Side chains at the interface of a minibinder and an NTF2 family protein

The starting design is a 66-residue minibinder with three helices, set against a bacterial protein of the nuclear transport factor 2 (NTF2) family.

Target sequence: MSNKEVAKKYIEFFCSGEIEKLSVLLSPDLFFSGTFFIFHSAKEYLDNLRKNPPEKCNHKIISITENEDSIAIFYEYQKPEKTLPVAQLFKIKNQKIQEVLLVFDGRVLT

Starting design: QNVRNLTYDEARRIVETVYEKKRHVGAEPRPDDTEEMLIDYALYRAKVYGELTKEELIKKLLMDLQ

Modelled complex:
């Protein structure tokens, strides 16, 4: 499974609420830099998702760009009340996600 | 009872609760000026979810904020 396929499956499983399938894609040493919160391990990140499961939603990939070190995916996160453009940068090694940067506009009021 | 007319100070206290609950799972808030962004986000979501109680709004924010 390519690094691009791993990143796309992450988004699919996150949006479908399949947290245990998502867990298989994560390195134990995951560093997740969220827009509001930072998680320093897969355990911290997964504990948050299990405690606060995100709403199931649809998604639509806008763009995938890949270089030697990373994959950037811009996608629509299609919640029932609002569609939100999101960008995530992934660093993947041995089919496990090592780092994520999550960016979205926290000022959804504009 | 509901959040339709949530004040800034009420939104700030809701955000403080969200931070506390996130901290319990090990999450660290970003070190920049994100608290004001979260307060603005809570005020916006209160308009969208005007029928919710404060506790229900806290649940929504905990789900949405990463």
């Amino acid at each position: 499974m390519s690094n691009k396929e791993v990143a796309k499956k992450y988004i699919e499983f996150f949006c479908s609420g399949e947290i245990e399938k998502l867990s298989v894609l994560l390195s134990p040493d995951l560093f997740f830099s969220g827009t509001f919160f930072i998680f320093h391990s897969a355990k911290e990140y997964l504990d948050n998702l299990r405690k606060n499961p995100p709403e199931k939603c649809n998604h639509k990939i806008i763009s995938i760009t890949e270089n030697e070190d990373s994959i950037a995916i811009f996608y629509e996160y299609q919640k029932p009340e609002k569609t939100l453009p999101v960008a995530q940068l992934f660093k993947i090694k041995n089919q496990k996600i090592q780092e994520v940067l999550l960016v979205f506009d926290g000022r959804v009021l504009t | 009872q509901n959040v339709r007319n949530l004040t800034y100070d009420e939104a700030r206290r809701i955000v403080e609760t969200v931070y506390e609950k996130k901290r319990h799972v090990g999450a660290e808030p970003r070190p920049d000026d994100t608290e004001e962004m979260l307060i603005d986000y809570a005020l916006y979501r209160a308009k969208v979810y005007g029928e919710l109680t404060k506790e229900e709004l806290i649940k929504k924010l905990l789900m949405d904020l990463q």

None of these binders has been made or assayed; all structures and binding effects are computed.

The binder's first helix places Y19 and K22 against target F37, and V25 against target D47, N48 and K51. In the following loop, binder A27 and P29 also touch target F37, while binder E28 and R30 form backbone hydrogen bonds with target I38 and F36, respectively. The second helix brings L38 to target F36, Y41 and Y44 to target V108, and R45 to target E81. The third helix meets target N52, E55 and K79, and the binder's last residues, L65 and Q66, return to the target loop around F36.

Each step makes one mutation in the running best, which at first is the starting design.

1. It seems from the prediction that D33->V, when placed in the running best, is favorable to binding. Binder D33 lies in the loop between the first two helices and has no stable contact with the target, whereas valine rests against target F36. A small hydrocarbon side chain probably suits this aromatic ring better than a carboxylate, which prefers to stay in water. V33 is carried forward.

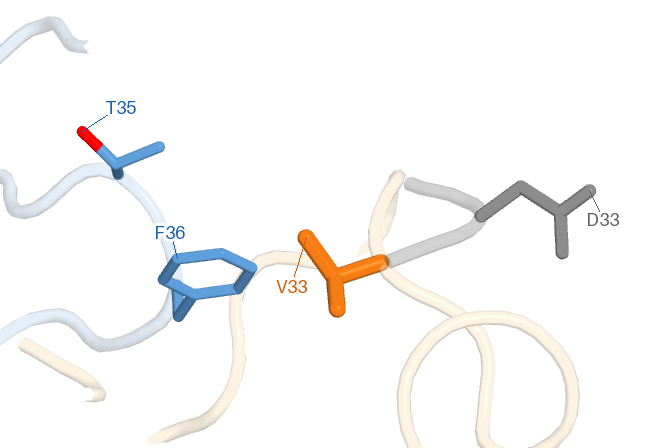
Binder D33->V beside target T35 and F36, with the old side chain in gray, the new one in orange and target residues in blue. These views use one predicted model apiece and draw its polar contacts as dashes; the text counts only contacts that most of the models share.

2. The L65->S variant is assessed here, and its predicted binding is weaker than that of the running best. In the binder's tail, serine touches target F36 and F37 as leucine does, and binder V18 now reaches F37 too. However, binder Q66 loses its backbone hydrogen bond to target F36. The small polar serine likely covers the rings less well and steadies the tail less. Leucine stays.

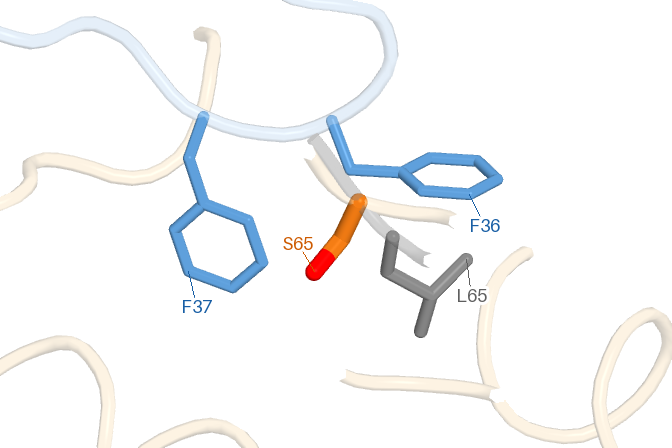
Binder L65->S beside target F36 and F37.

3. Y49->Q leaves the binder's modelled hold on the target about as it was. Binder Y49, in the loop after the second helix, makes a hydrogen bond with target E81, while glutamine finds no lasting partner. The bond appears to be worth little, perhaps because water satisfies these polar groups about as well. The running best keeps tyrosine.

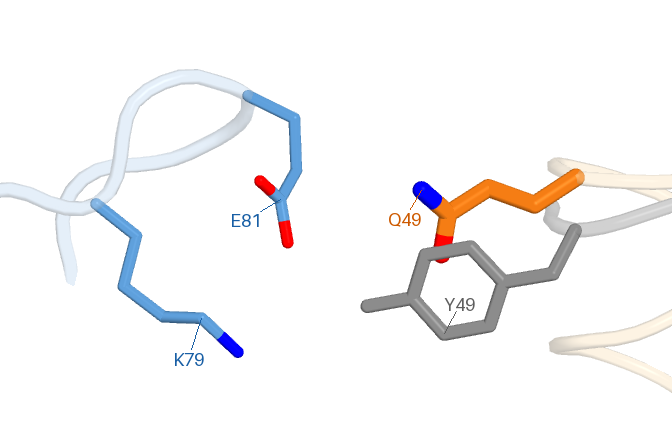
Binder Y49->Q with target K79 and E81.

4. With K22->A, the binder is expected to bind far less tightly. From the first helix, lysine both lies against target F37 and donates a hydrogen bond to target N48, a double role suited to a long hydrocarbon chain tipped with an amine. Alanine has neither the reach nor the polar tip. That explanation is tentative, since the alanine variant cannot be placed reliably enough to read its contacts. K22 is retained.

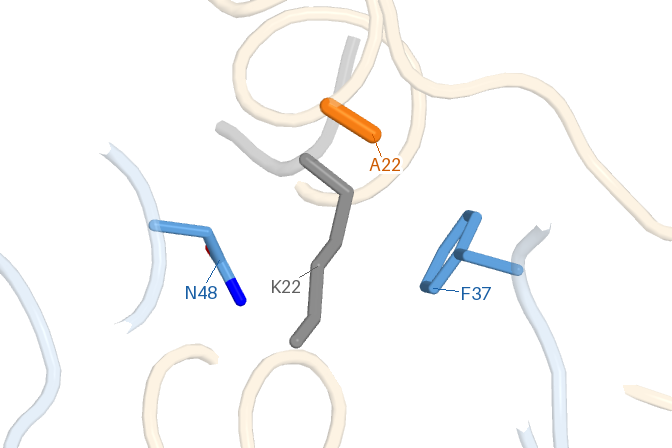
Binder K22->A with target F37 and N48.

5. Where Y44->F is made, the binder's predicted affinity is roughly preserved. In the running best, this second-helix tyrosine touches target T110; phenylalanine instead touches target R107 and L109. Binder R45 also comes near the similarly charged target K82. The hydroxyl appears dispensable, but removing it brings no clear benefit, so Y44 remains.

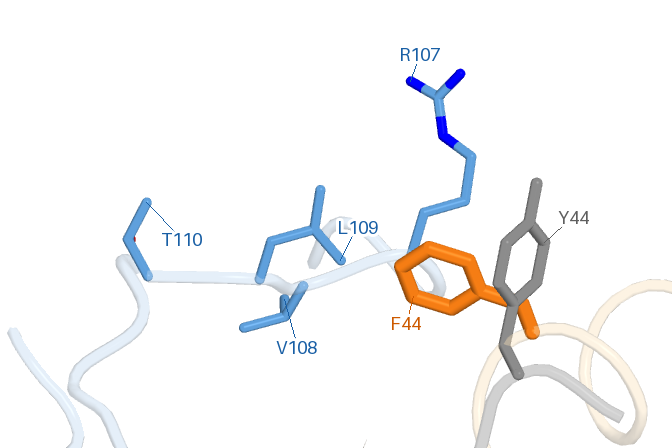
Binder Y44->F alongside target R107, V108, L109 and T110.

6. For the binder in complex with the target, Y41->L is computed to be an affinity-enhancing change. Tyrosine at this second-helix position only grazes target G106, whereas leucine settles against target F36. Elsewhere, binder R45 moves away from the positive charge of target K79, and binder Y49 loses its hydrogen bond to target E81. Better nonpolar packing around F36 is a likely cause, possibly helped by reduced repulsion. L41 joins V33 in the running best.

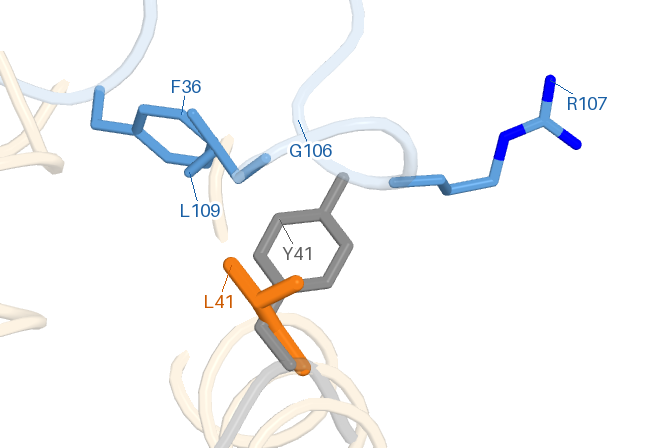
Binder Y41->L among target F36, G106, R107 and L109.

7. It seems that R45->A is of little consequence for predicted binding. Arginine, on the second helix, now lies against target L109, while alanine just brushes target T110. Binder Y44 and V48 pick up contacts with T110, and binder R30 loses its contact with target F37. Neighboring side chains may compensate for the missing arginine. The mutation is not kept.

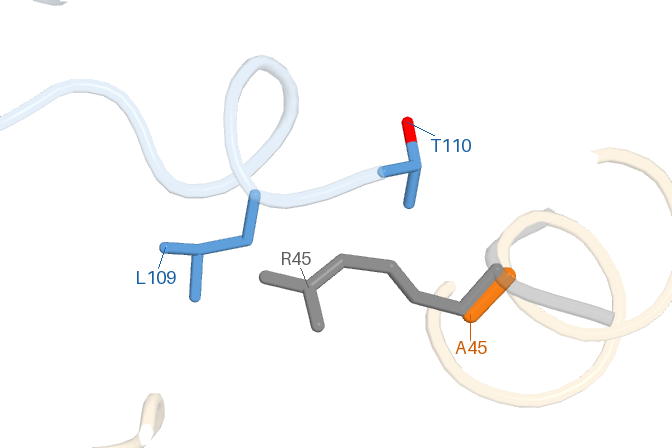
Binder R45->A near target L109 and T110.

8. Next comes the E28->F variant, whose computed binding is weaker than that of the running best. Both residues, in the binder's first loop, make the backbone hydrogen bond with target I38 and touch target H40. Only glutamate also forms a hydrogen bond with the histidine. Losing that polar partnership probably matters, although binder R30 also slips off target F37. E28 stays.

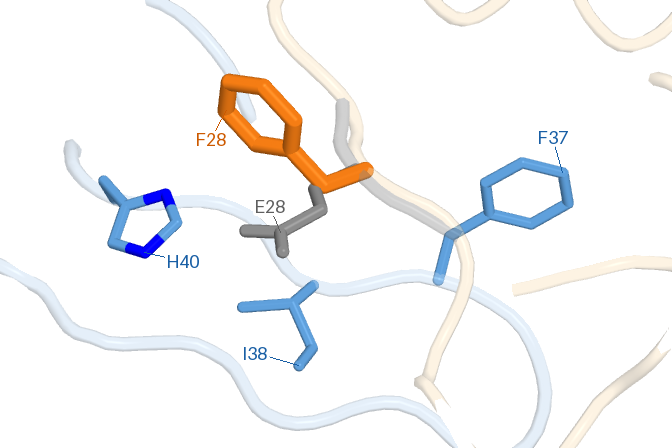
Binder E28->F with target F37, I38 and H40.

9. R45->K leaves the binder's predicted hold essentially unchanged. Lysine keeps the positive charge and the contact with target L109, and adds a hydrogen bond to that residue's backbone. Binder Y44 and V48 again reach target T110. Extra contacts need not mean extra affinity, perhaps because fixing flexible groups in place has a cost of its own. Arginine remains.

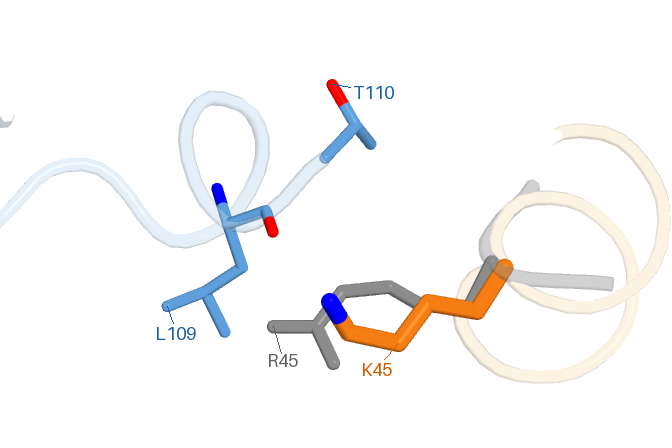
Binder R45->K near target L109 and T110.

10. With L41->K, the binder is expected to bind less tightly. Lysine hardly reaches target F36, which leucine contacts directly. Binder L65 also leaves target F36 and F37 for target F14 and Y77, and the salt bridge from binder D64 to target K79 breaks, though binder Y49 regains its bond to target E81. Since leucine outranks both tyrosine and lysine, this position seems to favor a medium-sized, wholly nonpolar side chain. L41 is retained.

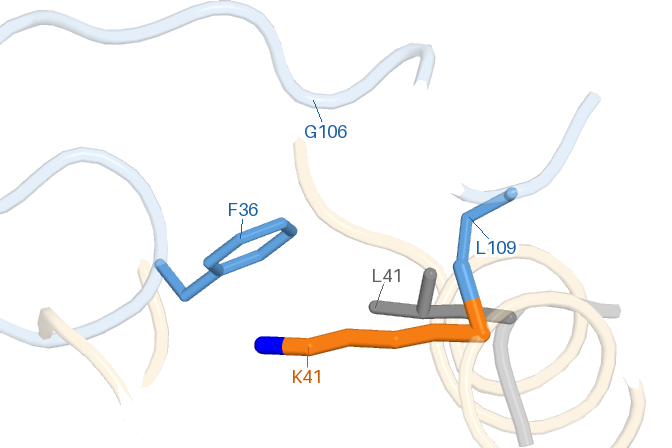
Binder L41->K among target F36, G106 and L109.

11. Where Y44->K is made, modelled affinity holds about level. Tyrosine here only skims target R107, while lysine lies against target T110. Binder L41 shifts from target F36 to L109, and binder R45 replaces binder K60 near target K79. That L41 can leave F36 without an evident penalty cautions against resting an explanation on one modelled contact. The running best is unchanged.

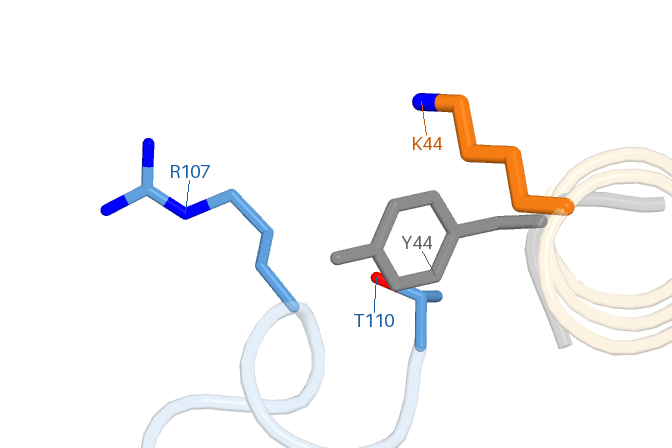
Binder Y44->K with target R107 and T110.

12. In the predicted complex, R45->E is an affinity-reducing change. Glutamate keeps only a marginal contact with target L109, against which arginine rests. Lost packing is an incomplete explanation, because alanine is tolerated here, as is lysine. The negative charge is the more likely problem, although the contacts reveal no specific repulsion. R45 stays.

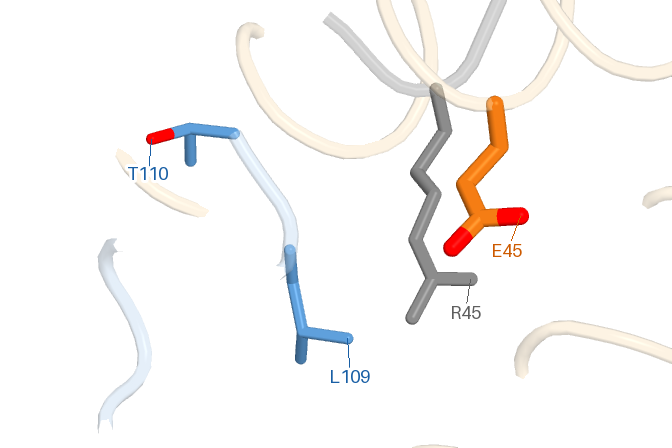
Binder R45->E near target L109 and T110.

13. It seems from the model that P29->Y is strongly unfavorable to binding. Tyrosine still touches target F37 from the binder's first loop, but binder Y19 and R30 both lose their contacts with that ring. Proline is compact and restricts its own backbone, so it may hold the loop in a shape that lets several side chains share F37. A bulky replacement could crowd them out. Proline is kept.

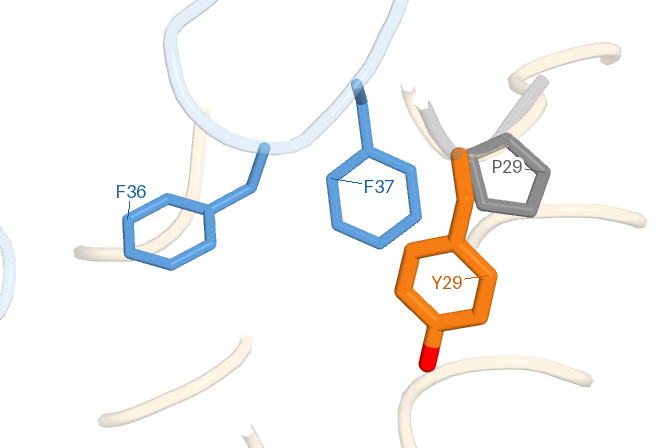
Binder P29->Y beside target F36 and F37.

14. The Q66->I variant is assessed next, and its predicted binding is stronger than that of the running best. The binder's last residue keeps its backbone hydrogen bonds with target T35 and F36, while its side chain trades target F14 for target L102 and F104. A branched hydrocarbon plausibly suits these nonpolar neighbors better than an amide does. I66 is carried forward with V33 and L41.

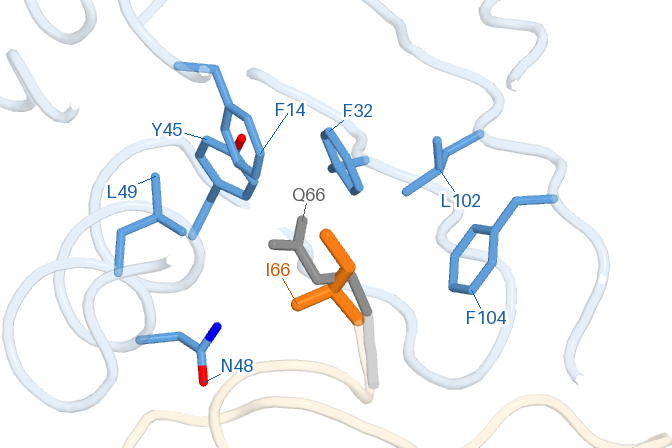
Binder Q66->I among target residues including F14, F32, L102 and F104.

15. H24->Y leaves the binder's computed hold on the target looser. Histidine, on the first helix, scarcely meets target K51, whereas tyrosine lies against it. Binder K60 also gains packing and a hydrogen bond with target T110. These added contacts do not explain the decline. H24 remains.

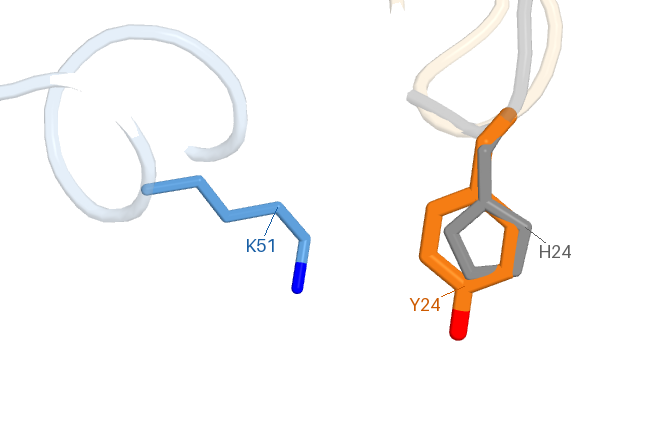
Binder H24->Y next to target K51.

16. With Y44->K, now tried in the design carrying I66, the binder is expected to bind about as tightly. Both tyrosine and lysine touch target T110. As in steps 5 and 11, the position seems largely indifferent to the substitution, and tyrosine stays.

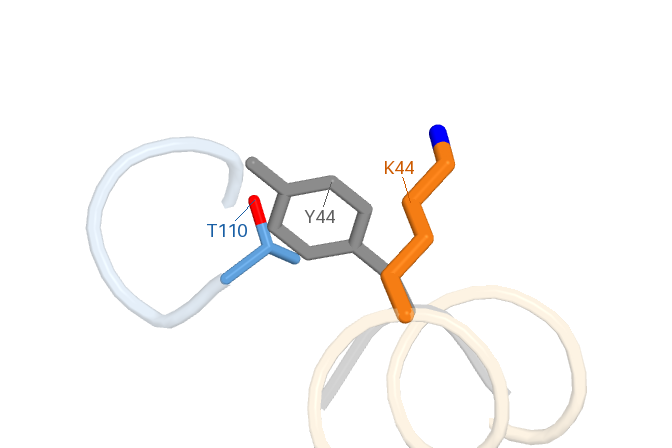
Binder Y44->K next to target T110.

17. Where M63->R is made, the binder's predicted affinity climbs. On the third helix, arginine preserves methionine's packing against target P54 and E55 and adds a salt bridge to E55, which probably accounts for the gain. Other contacts move too: binder V48 and Y49 reach target L109, and binder L65 leaves target F37. Target K79 loses both its like-charged neighbor, binder K60, and its salt bridge with binder D64. R63 is kept.

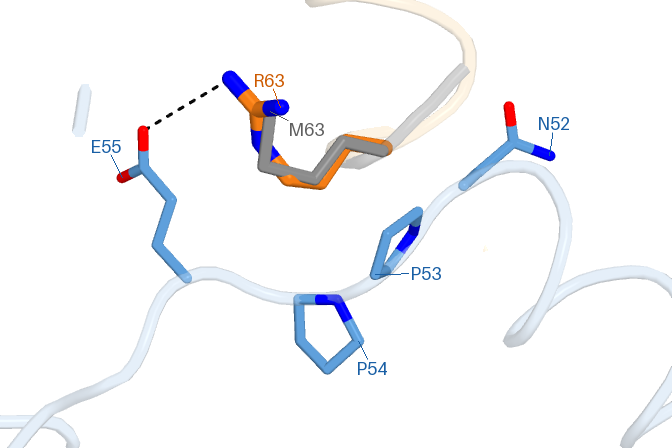
Binder M63->R alongside target N52, P53, P54 and E55.

The best design of the series combines D33->V, Y41->L, M63->R and Q66->I. It is predicted to bind far better than the start, and its interface is modelled with confidence.

Final design: QNVRNLTYDEARRIVETVYEKKRHVGAEPRPDVTEEMLIDLALYRAKVYGELTKEELIKKLLRDLI

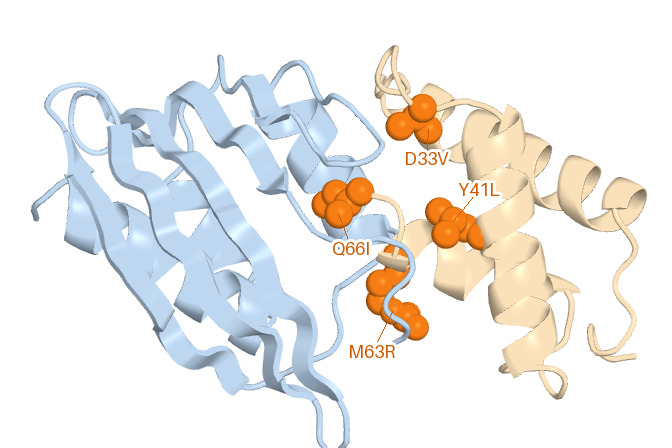
The whole final complex, with the target in pale blue, the binder in pale orange and side chains that differ from the start as orange spheres.

The predictions favor a binder that encloses the target's F36 and F37 loop. Around target F36, this means aliphatic side chains: binder V33, L41 and L65, together with the unvaried L38. Around target F37, it means a compact proline at binder position 29 and a lysine at 22 that also reaches target N48; replacing either gives the largest predicted losses. Backbone hydrogen bonds from binder positions 28, 30 and 66 secure the same loop. Position 66 also favors a nonpolar side chain, and in the final model its isoleucine lies against target F39 and F104.

Away from these rings, the predictions favor polar residues with particular partners: binder E28 for target H40, and binder R63 for target E55. Binder positions 44, 45 and 49, which end up near target L109, are more forgiving. The changes to avoid are a charge at 33 or 41, a bulky ring at 24, 28, 29 or 41, a shortened side chain at 22 or 65, and an acidic residue at 45.